# Mutating a minibinder against bacterial enoyl-CoA hydratase

The target is a bacterial enoyl-CoA hydratase, from an enzyme family known for its role in fatty acid breakdown. The site combines hydrophobic patches on helices and strands with loops bearing charged side chains. The binder has 94 residues and meets it through three helices.

Target sequence: MTTSTDDLVRTEHRGEVAWLTINRPKKLNALSVELMQELAQALTAAEADPAIKVVVLQGGEKAFSVGYDIAQEVEMGVSTAEQWHAGLTNNIGLSMQVWRLKKPVIAAVSGWCLAGGCELAMACDLIIAADDAQFGEPEIRFGSGPVTLLMPFLLGQKATNELLYTGDIIDAERAATLGMVNRVVAKTDLEATVDVLARKIALTPLSILRYTKRAITRAYDAMGLTSAVESNLDIAAVLNSAETPERAEFTELVASKGLGAALAWRDERYGAVEQ

Starting binder: GDDDDDDDLDFIYRYIELLYLMRFLLSTGQPEDFPEAVEALFGDDDDDLDDEDAELLKDLIRDFAKAAGNFTPEELEALLKAVSGDDDDDDDDS

All structures and effects on binding here are computational predictions, not measurements. Each design mutates the incumbent, the best binder so far, and is compared with it.

## Y13→L, I16→L, E36→F

This design underperforms the starting binder in silico. On helix 1, Y13 lies against target P138, R141 and I169, hydrogen bonding to R141 and nearby backbone; leucine only grazes that patch. L16 keeps target F142 but loses P138. On helix 2, F36 gives up the glutamate's hydrogen bond to the target's G260 backbone.

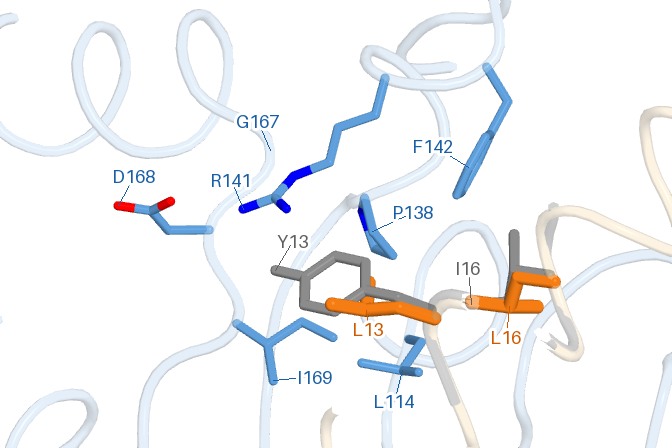
Y13→L and I16→L near target P138, R141, F142 and I169, with old side chains gray, new ones orange and target residues blue. Throughout, dashed lines are the polar contacts of just the one model drawn; the text counts only contacts that most of the models share.

## Y13→L, L21→Q, S27→Y

Computed binding goes down sharply with these helix 1 mutations. L13 again lacks the tyrosine's hydrogen bonds, retaining only target I169. Q21 puts a polar amide against the target's hydrophobic F250 and L263, probably a poor match. Y27 finds target S79.

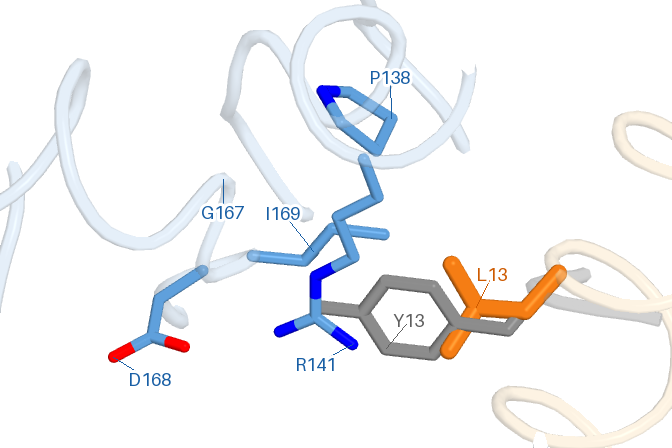
Y13→L beside target P138, R141 and I169.

## Y13→M, A40→Y, L56→I

The design outperforms the incumbent in silico and replaces it. M13 also forfeits the hydrogen bonds, but its flexible chain settles against target P138, R141 and F142. On helix 2, where alanine hardly reached target L263, Y40 covers L263, A264 and D267, hydrogen bonding to the last two. On helix 3, I56 preserves contact with target K26, L28 and K62. Y40 adds the most contact, though its contribution is not isolated.

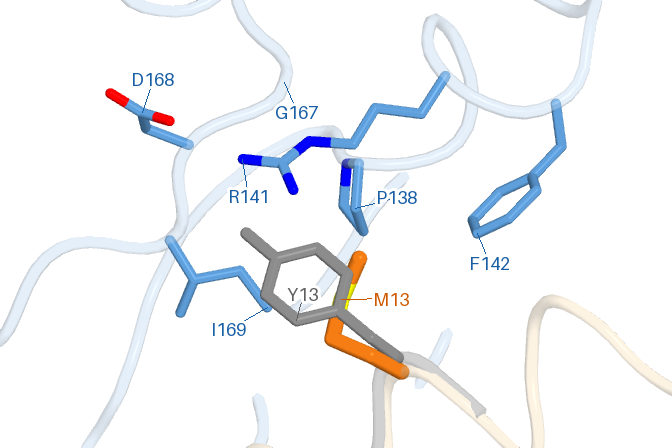
Y13→M beside target P138, R141 and F142.

## E17→D, D59→N, F64→M

Computed binding holds level, and the incumbent stays. The shorter D17 on helix 1 still forms a salt bridge with target R266. On helix 3, N59 stays beside target K27 and hydrogen bonds to the K26 backbone, while neither residue at 64 makes lasting contact.

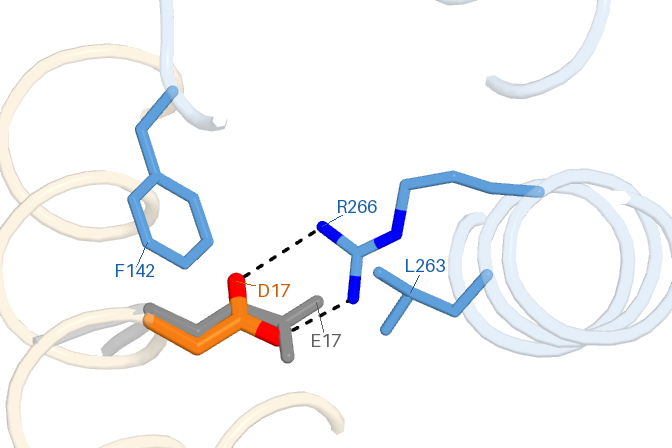
E17→D near target F142 and R266.

## L21→K, D33→W, I56→V

Here computed binding goes down. K21 gains a salt bridge to target D267 but leaves F250, and the smaller V56 keeps only target L28. These losses may outweigh the new contact that W33, on helix 2, makes with target V254 and L259.

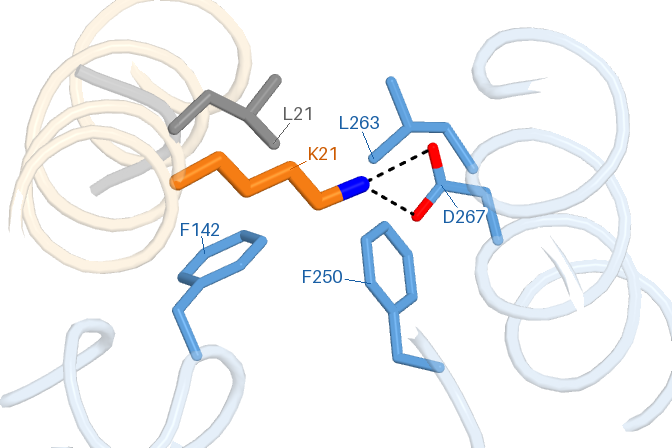
L21→K among target F250, L263 and D267.

## L9→R, Y40→E, I56→T

This combination underperforms in silico. R9 on helix 1 trades contact with target W112 for a hydrogen bond to Q134. E40 loses the tyrosine's hydrogen bonds, and its charge seems ill suited to the neighborhood of target D267. T56, like valine, reaches only target L28.

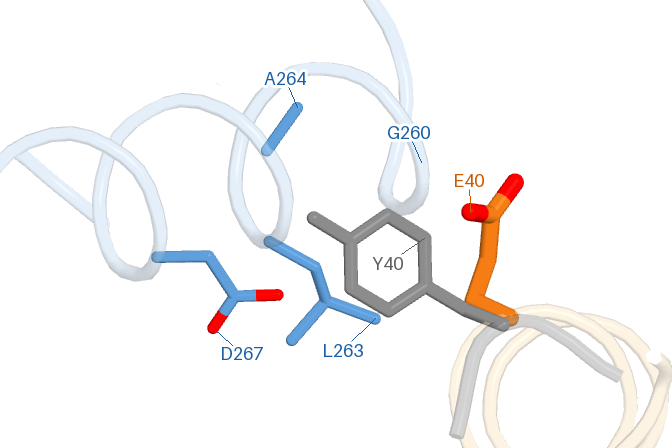
Y40→E near target G260, L263 and D267.

## M13→I, A37→V, K66→I

Computed binding goes down. I13 merely brushes the target patch around P138 and F142, suggesting that a branched chain fits less well than methionine. V37 on helix 2 gains contact with target L259, while position 66 on helix 3 remains marginal.

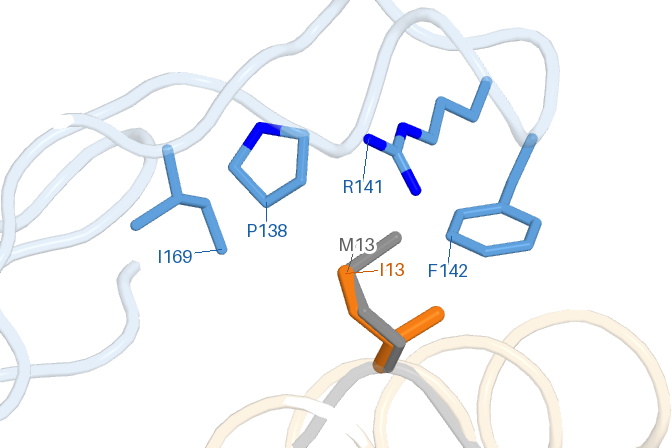
M13→I beside target P138, R141 and F142.

## I16→M, Y20→R, A37→M

The design underperforms by a wide margin in silico. Y20 on helix 1 sits among target I70, E139, F142 and S144. Arginine keeps only F142 and brings positive charge near target R266, a likely cause of the drop. M16 and M37 add contact with target P138 and L259, respectively.

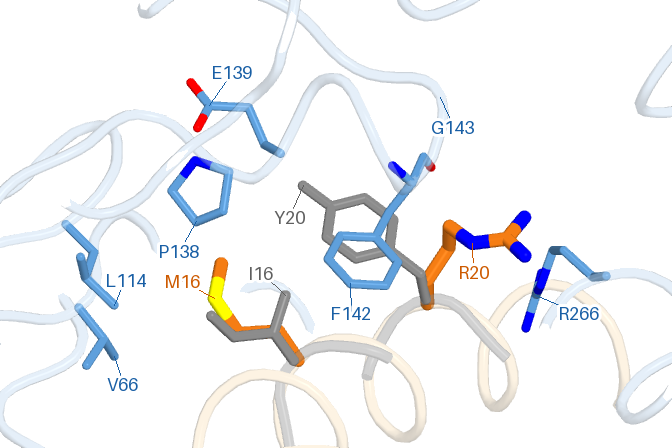
Y20→R and I16→M near target P138, E139, F142 and R266.

## I12→F, L19→M, T28→W

These helix 1 mutations send computed binding down. F12 extends beyond target W112 and L114 to L28 and V66, M19 keeps target I70, and W28 reaches target R247. However, binder D8, L9 and M13 each lose a contact, so the added bulk may displace the helix.

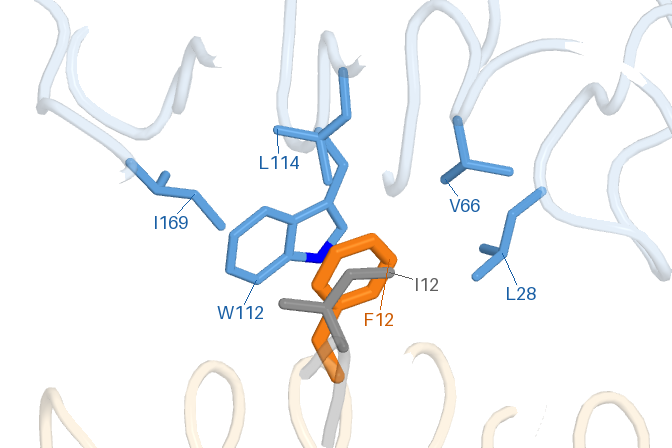
I12→F among target L28, V66, W112 and L114.

## D8→N, L19→A, D33→L

Computed binding goes up, making this the new incumbent. N8 on helix 1 keeps target W112 while shedding a charge. A19 largely withdraws from target I70, which binder R23 now touches. L33 rests against target L259, a hydrophobic partner that aspartate scarcely reached. Any of these could contribute.

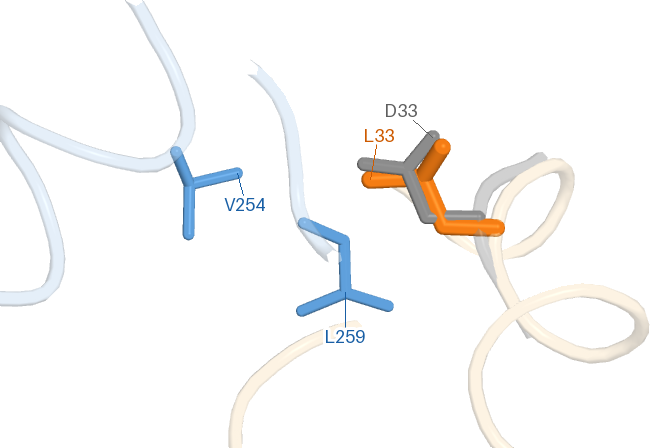
D33→L beside target V254 and L259.

## L9→Y, I16→L, E17→D

The design matches the incumbent in silico and is not kept. Y9 exchanges target W112 and I169 for a hydrogen bond to R141. L16 retains target P138 and F142, and D17 retains the R266 salt bridge.

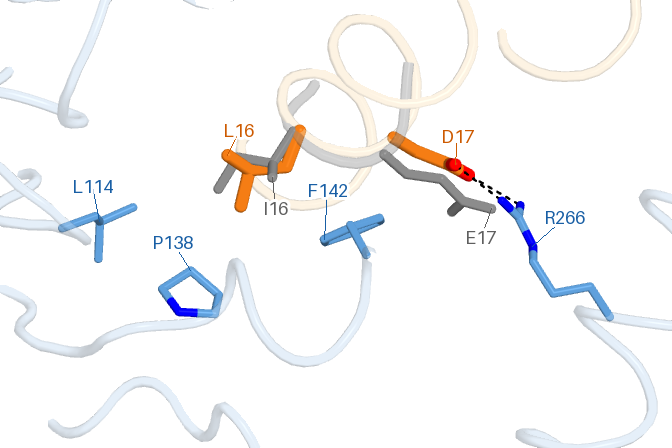
E17→D and I16→L near target P138, F142 and R266.

## R14→K, E17→D, F64→M

Computed binding is essentially unchanged, so the incumbent stands. Position 14 on helix 1 has no stable target contact with either residue, and D17 again pairs with target R266. F64 by now touches target I70 and A71, as does methionine.

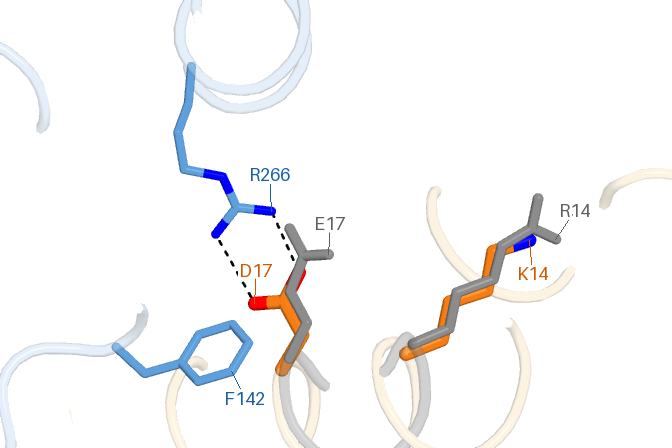
E17→D and R14→K, shown with target F142 and R266.

## F24→D, A37→M, Y40→K

This design underperforms in silico. On helix 1, D24 forms a salt bridge with target R247 but abandons the ring's contact with F250 and T251. K40 keeps only target L263, losing the tyrosine's hydrogen bonds. Both lost rings are plausible causes, despite M37 reaching target L259.

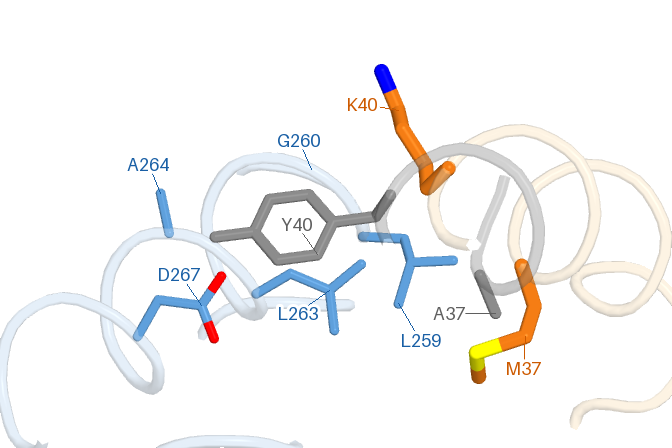
Y40→K and A37→M near target L259, L263 and D267.

## L26→M, I56→Y, D63→Y

Computed binding goes down. M26 on helix 1 and Y56 keep their predecessors' partners. On helix 3, Y63 swaps a salt bridge with target K27 for hydrogen bonds to R24 and D69, and binder D59 loses K27 too. Weaker pairing with that lysine may matter, but the contacts give no clear explanation.

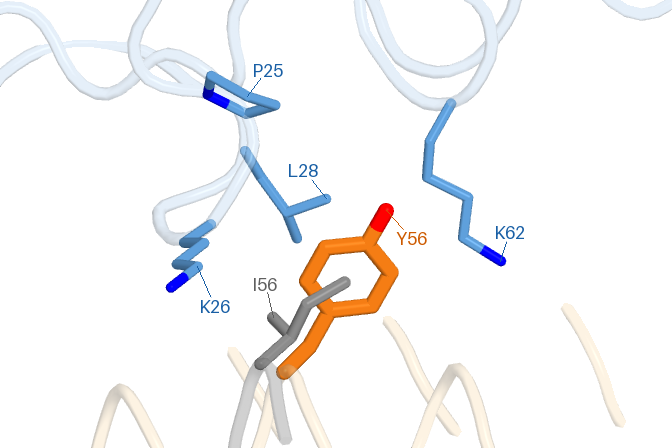
I56→Y beside target K26, L28 and K62.

## The best design

The best design carries Y13→M, A40→Y and L56→I together with D8→N, L19→A and D33→L. It outperforms the starting binder in silico, with a confidently predicted interface.

Final binder: GDDDDDDNLDFIMRYIELAYLMRFLLSTGQPELFPEAVEYLFGDDDDDLDDEDAEILKDLIRDFAKAAGNFTPEELEALLKAVSGDDDDDDDDS

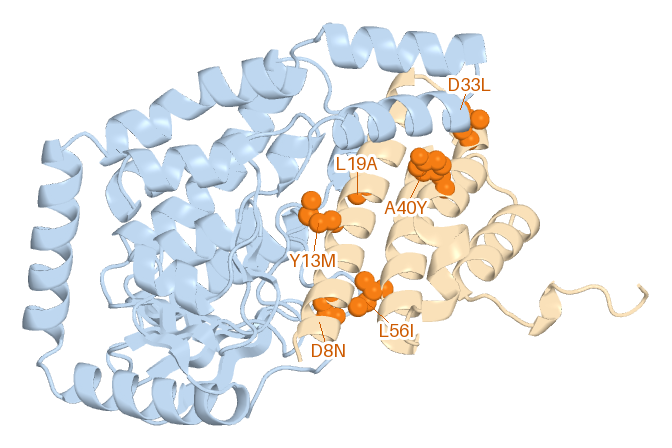
The final complex, with the target pale blue, the binder pale orange and mutated side chains as orange spheres.

## What this target wants

Mutations always came in groups, so single-position preferences are inferences. On helix 1, the predictions favor isoleucine at 12 against target W112 and L114, methionine at 13 and an aliphatic residue at 16 by target P138 and F142, and tyrosine at 20. Binder L21 and F24 suit the surface around target F250. Either acid serves at 17, opposite target R266.

On helix 2, they favor leucine at 33 against target L259 and tyrosine at 40, which offers both a ring and hydrogen bonding near target L263 and D267. On helix 3, they favor isoleucine at 56 over target L28, with acids at 53 and 63 facing target K62 and K27.

The predictions argue against leucine or isoleucine at 13, polar replacements at 21, small residues at 56, and charges in place of the rings at 20, 24 and 40. Extra bulk or a new salt bridge does not by itself ensure better computed binding.